Scientist: The starting design is a nanobody against a TIGR04540 family protein from Clostridium.

The target sequence is: MNTYYKNQNDLGIALNFIIDNYWNNNITEKEMIEKINLIIQNNKEKILTKEGYLTVMVHKCGKKRLELISKILKEVT

The nanobody, numbered sequentially along its chain, is: QVQLVETGGGLVQPGGSLRLSCTASGFTFSDKWMTWYRQAPGKQRELVAVISSDGSSTNYTDSVRGRFTISRDNTKNMVYLQMNSLKPEDTAVYYCNVFLGESWGQGTQVTVSS

The two are predicted to dock like this:
Amino acid sequence: MNTYYKNQNDLGIALNFIIDNYWNNNITEKEMIEKINLIIQNNKEKILTKEGYLTVMVHKCGKKRLELISKILKEVT
Amino acid sequence: QVQLVETGGGLVQPGGSLRLSCTASGFTFSDKWMTWYRQAPGKQRELVAVISSDGSSTNYTDSVRGRFTISRDNTKNMVYLQMNSLKPEDTAVYYCNVFLGESWGQGTQVTVSS
Repeated sequence: MNTYYKNQNDLGIALNFIIDNYWNNNITEKEMIEKINLIIQNNKEKILTKEGYLTVMVHKCGKKRLELISKILKEVT
Repeated sequence: QVQLVETGGGLVQPGGSLRLSCTASGFTFSDKWMTWYRQAPGKQRELVAVISSDGSSTNYTDSVRGRFTISRDNTKNMVYLQMNSLKPEDTAVYYCNVFLGESWGQGTQVTVSS
């Protein structure tokens, strides 16, 4: 499955759509976590640096969605 | 096999409208989220719109929000893109795909020129 996104705008749209469908009860938490992990694993350099989330991702996703993503990433330790 | 056939492209003046169609086969269409992408010459393919499997949820790239509308008809296995208030920067080949999908059709050319 190809989960690589060429740019941060497309990545933000994809992540936001998954999370928003979870918040609207259209997909389960398991489905959300699975899709989020697949996307993050293949796009990590566009999302994070050693210092935290890249500014473009904060603008595109917003604080609440990134907090949820952070919780998902910590649980996968 | 997944097959995607895009139609409805053409030449239109700025401010005009077009409706793109995508016929899908080779998978259970009603179970899949669907996307429209576009690719301008010399540029990377970019996501334009996404729609959930039952059509209840949509999202758009910022440059088309309010002008483009994605929709679907699960009885016909079709996805649509209504494109209004078209601008020269919308000129591209438009592709539909399954969300996170790897199979691509030939696309349909949209040209917006004064």

How does it sit?

Colleague: All the structures and binding outcomes here come from computed interfaces, not measurements. The binder's Trp33 in CDR1 and Val50, Ser57 and Asn59 in CDR2 gather around the target's helical Phe17. In CDR3, Phe99 rests on target Ala14 and Ile18, while Leu100 and Glu102 meet the target's N-terminal loop. The framework joins in, with Leu47 and Thr61 hydrogen-bonding to target Asp10 and Asn9, respectively.

Scientist: What happens with p.Ser57Gly/p.Glu102Gln?

Colleague: It comes out far behind the start in the prediction, with no reliable pose. Glycine removes the side chain lying against target Phe17, and glutamine neutralizes a residue that touches target Met1 and hydrogen-bonds to the backbone of Asn2. Either could be responsible.

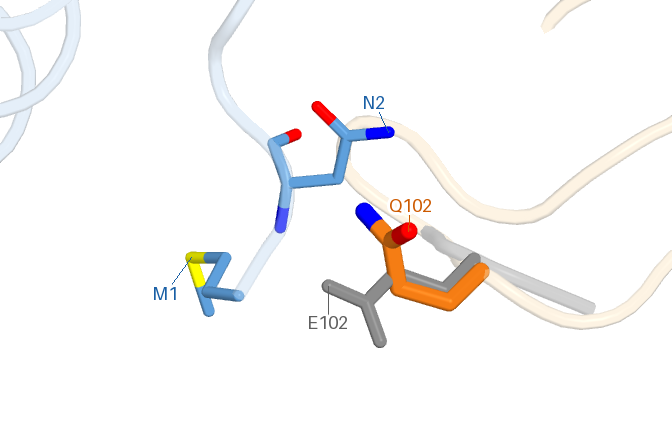
The p.Glu102Gln substitution, overlaid on the earlier pose near target Met1 and Asn2, with the old side chain gray, the new orange and target residues blue. The close-ups each come from a single predicted structure, whose polar contacts are dashed; only those that persist from model to model count as bonds in the text.

Scientist: And p.Trp33Ser?

Colleague: The modelled interaction gets weaker, and the binder's placement becomes uncertain. Tryptophan spans target Phe17, Ile18, Asn21 and Ile27, a mostly hydrophobic patch that serine is probably too small to cover.

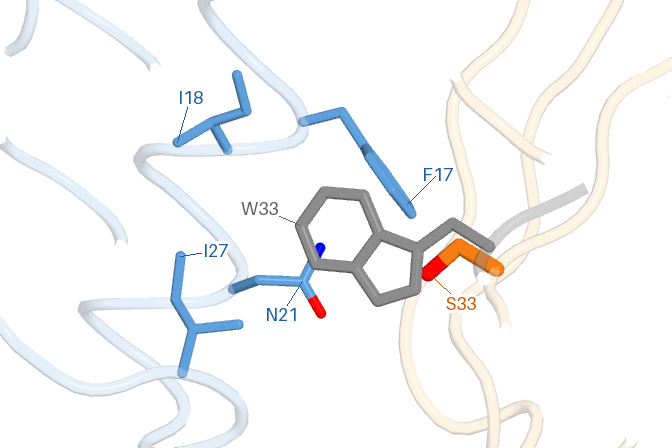
The p.Trp33Ser substitution with target Phe17, Ile18, Asn21 and Ile27.

Scientist: What about p.Ser52Arg/p.Leu100Ala?

Colleague: That design is predicted to diminish binding sharply and has no dependable pose. Leu100 nestles against target Met1, Thr3, Tyr5 and Ile39, where alanine offers much less surface. In CDR2, Ser52 only grazes target Phe17 and Asn21, and a long, charged arginine might crowd them. The two effects can't be separated.

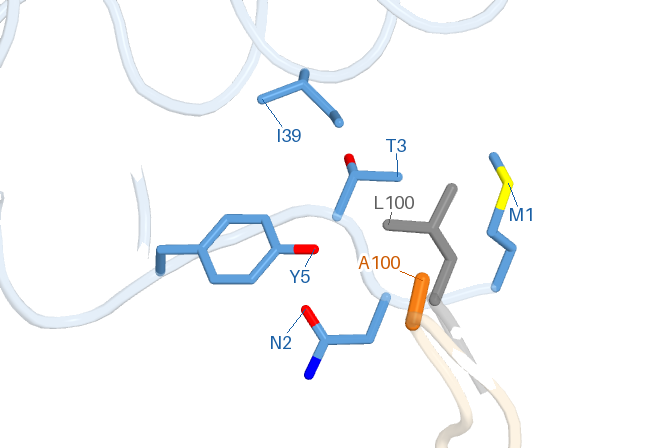
The p.Leu100Ala substitution with target Met1, Asn2, Thr3, Tyr5 and Ile39.

Scientist: How does p.Asn59Asp/p.Glu102Asp fare?

Colleague: The modelled interface improves, making this the baseline, the best design so far on which further substitutions are made. Asp59 keeps the contact with target Phe17 but loses Ile13. Asp102 still touches target Met1 and now hydrogen-bonds to its backbone instead of Asn2's. Binder Ser57 also gains a hydrogen bond to target Asn26. The shorter acid may suit the chain's end better, though neither substitution can take the credit alone.

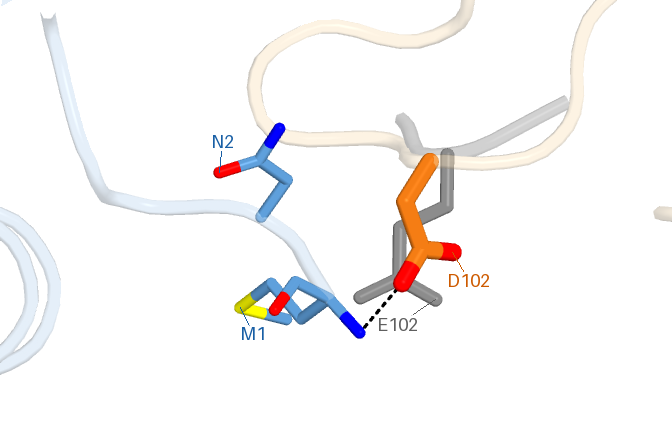
The p.Glu102Asp substitution with target Met1 and Asn2.

Scientist: What does p.Trp33Ile/p.Ser57Met do?

Colleague: It falls well behind the baseline in the prediction, and no convincing pose emerges. Isoleucine is hydrophobic but lacks tryptophan's broad ring, while methionine cannot replace Ser57's hydrogen bonds to target Asn21 and Asn26. Both losses could matter.

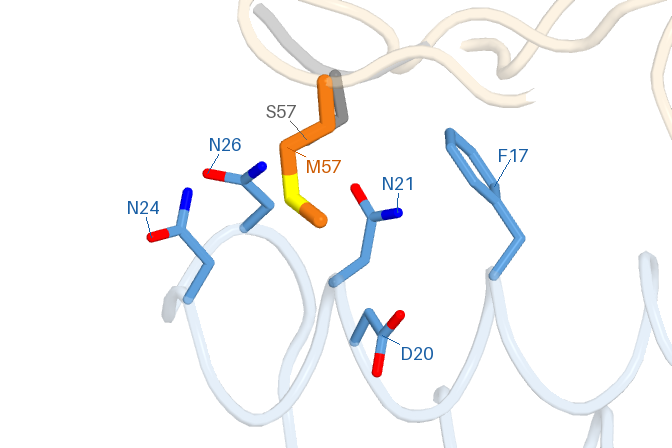
The p.Ser57Met substitution with target Phe17, Asp20, Asn21, Asn24 and Asn26.

Scientist: And p.Phe99Glu?

Colleague: The modelled interaction gets much weaker, leaving the pose in doubt. Phe99 covers target Ala14 and Ile18. A carboxylate there would probably give up water and get little back from those nonpolar side chains.

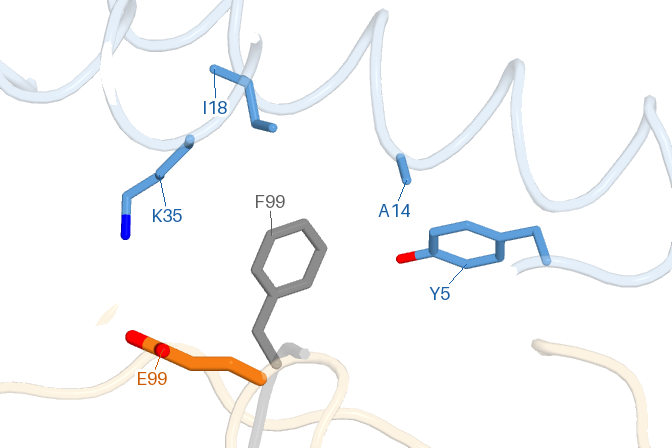
The p.Phe99Glu substitution, overlaid on the earlier pose, with target Tyr5, Ala14, Ile18 and Lys35.

Scientist: Where does p.Val50Ile/p.Ser52Ile land?

Colleague: It comes out ahead in the prediction and becomes the baseline. Both positions still touch target Phe17, and Ile52 also reaches Asn26, although binder Ser57 loses its hydrogen bond to that residue. Extra nonpolar surface around the aromatic ring plausibly outweighs that loss, but each isoleucine's share is unknown.

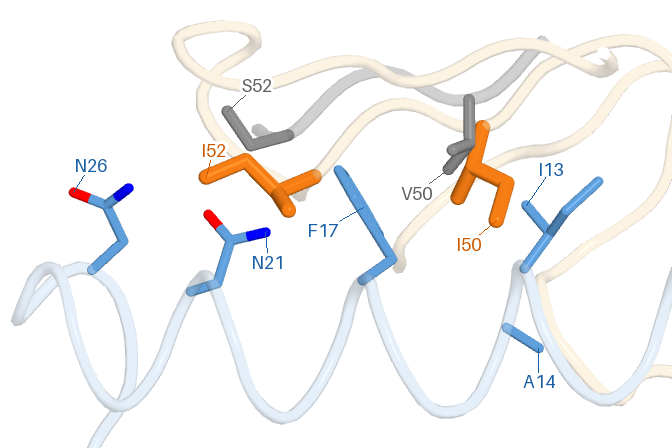
The p.Val50Ile/p.Ser52Ile substitutions with target Ile13, Ala14, Phe17, Asn21 and Asn26.

Scientist: What about p.Ile52Leu?

Colleague: This is predicted to boost binding, so leucine is carried forward. It keeps target Phe17 and Asn26 and adds Asn21, while binder Phe99 picks up target Lys35. The two isomers are equally large, which suggests that shape matters: leucine branches farther from the backbone and may fit this spot better.

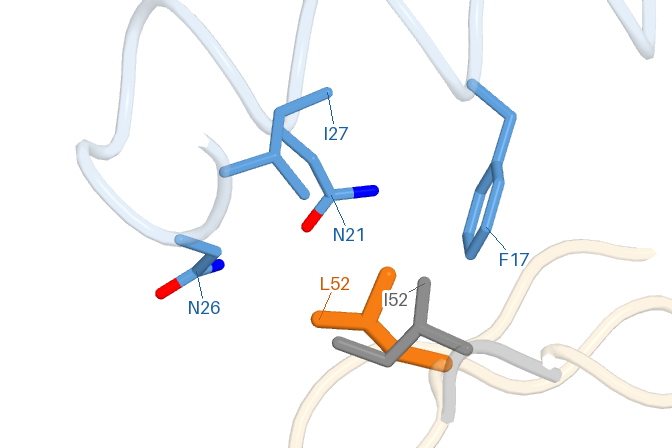
The p.Ile52Leu substitution with target Phe17, Asn21, Asn26 and Ile27.

Scientist: How about p.Ser57Asp?

Colleague: The modelled interface deteriorates badly, with no trustworthy pose. Ser57 lies against target Phe17 and hydrogen-bonds to Asn21. Aspartate is larger, charged and unable to donate a side-chain hydrogen bond, so the site may depend on a compact, neutral hydroxyl.

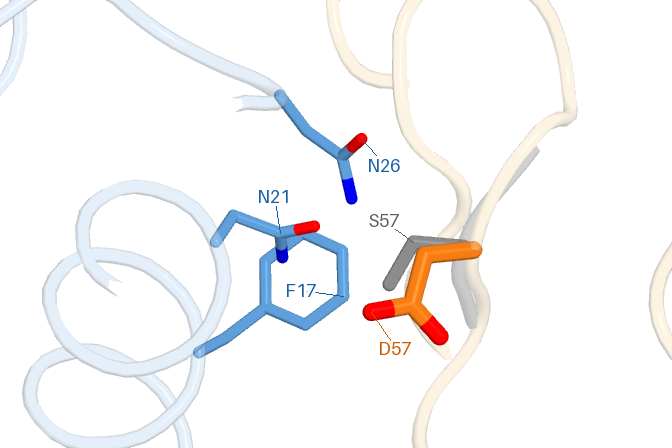
The p.Ser57Asp substitution, overlaid on the earlier pose, with target Phe17, Asn21 and Asn26.

Scientist: And p.Ile50Gln/p.Ile51Val?

Colleague: Predicted binding is greatly diminished, and the pose is unresolved. Glutamine brings a polar amide to where Ile50 presses on target Phe17. That seems the likelier cause, since CDR2 neighbour Ile51 only brushes the ring, but trimming it to valine could also unsettle the loop.

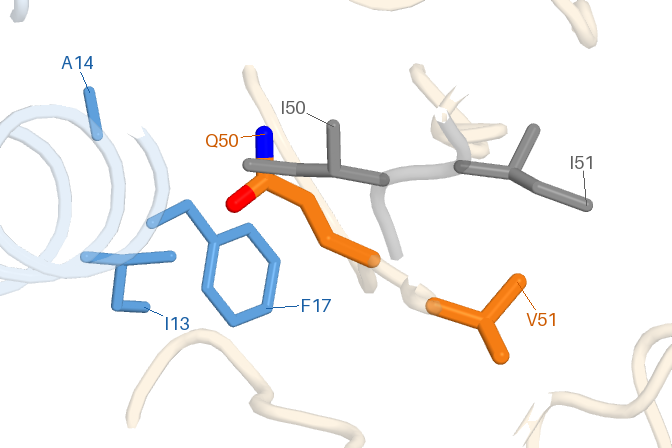
The p.Ile50Gln/p.Ile51Val substitutions with target Ile13, Ala14 and Phe17.

Scientist: What comes of p.Gly101Arg?

Colleague: The design comes out behind in the prediction. Gly101 in CDR3 skims target Asn2, whereas arginine finds no lasting partner, although binder Leu100 gains contact with target Lys35. The contacts don't really explain the decline; perhaps the loop needs glycine's flexibility.

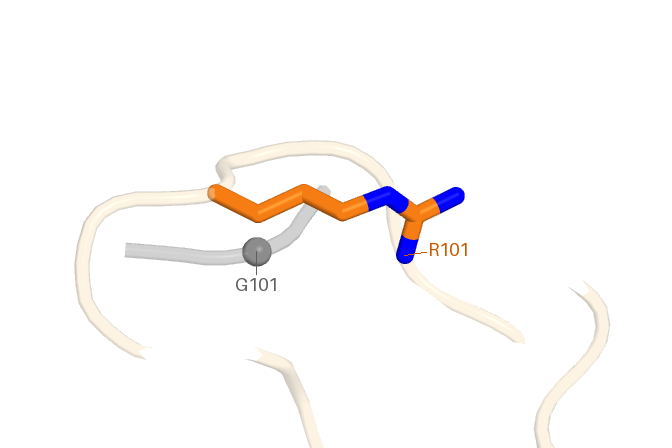
The p.Gly101Arg substitution, with no target residue close enough to be drawn.

Scientist: And p.Leu52Ser/p.Ser57Gly?

Colleague: The modelled interaction becomes far weaker. Ser52 keeps target Phe17 but loses Asn21 and Asn26, and Gly57 scarcely reaches Phe17 and lacks the hydrogen bond to Asn21. Elsewhere, binder Trp33 gains contact with target Asn21, while Phe99 loses target Lys35. Shrinking both side chains probably leaves this patch poorly covered.

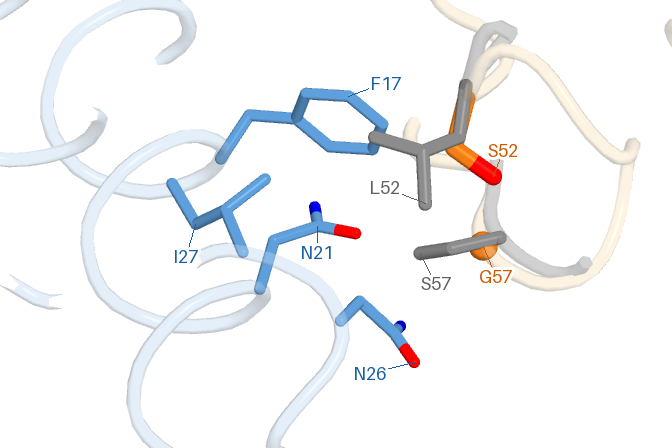
The p.Leu52Ser/p.Ser57Gly substitutions with target Phe17, Asn21, Asn26 and Ile27.

Scientist: What does the prediction say about p.Ser57Leu/p.Thr58Phe?

Colleague: It puts the design far behind, without a credible pose. Leucine replaces the hydroxyl that bonds to target Asn21 with nonpolar bulk, and phenylalanine enlarges a CDR2 position that hardly meets target Phe17. The result fits a preference for serine at 57, though Phe58 may contribute.

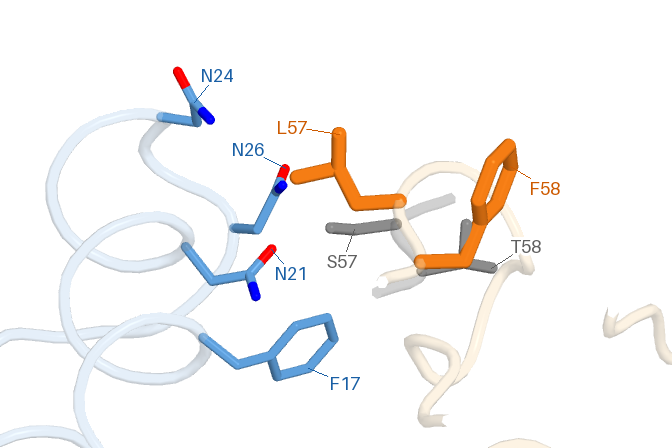
The p.Ser57Leu/p.Thr58Phe substitutions with target Phe17, Asn21, Asn24 and Asn26.

Scientist: How does p.Ser56Asp/p.Asp102Glu do?

Colleague: The modelled interface deteriorates markedly. Ser56 in CDR2 lightly touches target Asn26, and aspartate there makes no consistent contact. Glu102 rests on target Asn2, giving up both the packing and the backbone hydrogen bond with Met1. That again suggests the shorter acid fits better, but the new charge at 56 could also be costly.

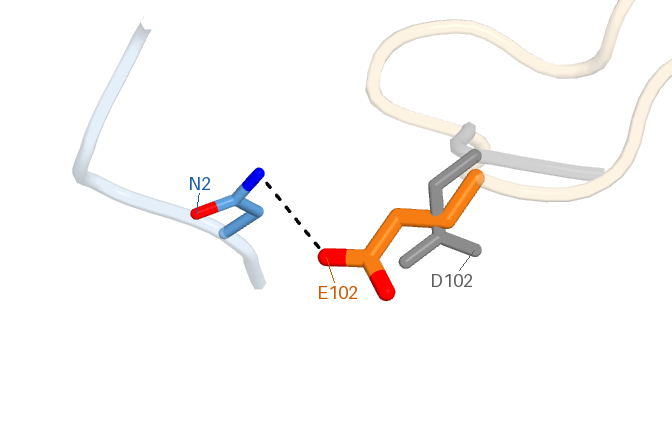
The p.Asp102Glu substitution near target Asn2, with the old binder overlaid on the new pose.

Scientist: What about p.Trp33Phe/p.Phe99Ile?

Colleague: It is predicted to diminish binding substantially, and its placement is unreliable. In the baseline, Trp33 touches target Phe17, Ile18, Ile27 and Lys35 and hydrogen-bonds to Glu31, which phenylalanine cannot do without the ring NH. Isoleucine at 99 removes the flat ring lying against target Ala14, Ile18 and Lys35. Hydrophobicity alone seems insufficient at one or both positions.

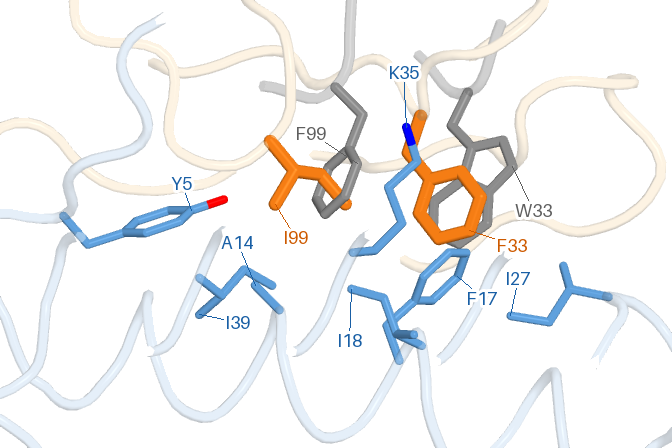
The p.Trp33Phe/p.Phe99Ile substitutions with target Tyr5, Ala14, Phe17, Ile18, Ile27, Lys35 and Ile39.

Scientist: And p.Trp33Arg?

Colleague: The modelled interaction is much weaker, with no settled pose. Arginine could in principle pair with target Glu31, but it would place a positive charge near Lys35 and probably covers Phe17, Ile18 and Ile27 less well than tryptophan's rings.

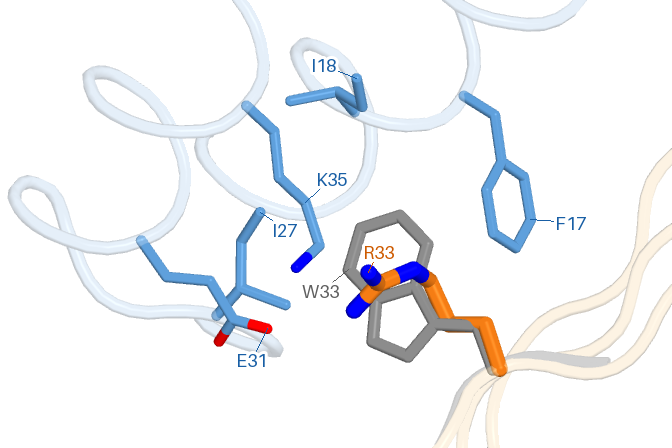
The p.Trp33Arg substitution, overlaid on the earlier pose, with target Phe17, Ile18, Ile27, Glu31 and Lys35.

Scientist: Which design is best overall?

Colleague: The one carrying p.Val50Ile/p.Ser52Leu/p.Asn59Asp/p.Glu102Asp. It comes out far ahead of the start in the prediction, with a confidently modelled interface, though whether it really binds is unknown.

Its sequence is: QVQLVETGGGLVQPGGSLRLSCTASGFTFSDKWMTWYRQAPGKQRELVAIILSDGSSTDYTDSVRGRFTISRDNTKNMVYLQMNSLKPEDTAVYYCNVFLGDSWGQGTQVTVSS

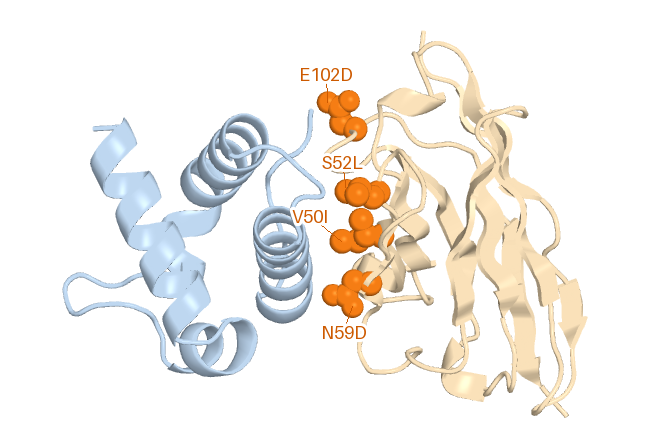
The whole final complex, with the target pale blue, the binder pale orange and side chains that differ from the start as orange spheres.

Scientist: So what does this target want from a binder?

Colleague: The predictions favor close, well-shaped packing around target Phe17 and Ile18, edged with hydrogen bonds. On the binder, that means tryptophan at 33, combining a broad ring with a donor for target Glu31, and phenylalanine at 99. It also means aliphatic side chains at 50 and 52, with leucine preferred to isoleucine at 52, and a small serine at 57 to bond with target Asn21.

At the target's N-terminal loop, they favor keeping binder Leu100 and Gly101 and using the short Asp102, although the evidence for Leu100 and Asp102 comes from paired substitutions, as does that for Ile50 and Asp59. Framework Gln44, Leu47 and Thr61 keep their contacts with the target, but their importance is untested.

The predictions argue against charge at binder positions 33, 57 and 99, arginine at 101, and shrinking the side chains that cover the hydrophobic patch. Nor do they reward bulk everywhere: every design that replaces Ser57, whether with something smaller or larger, is predicted to bind much more weakly.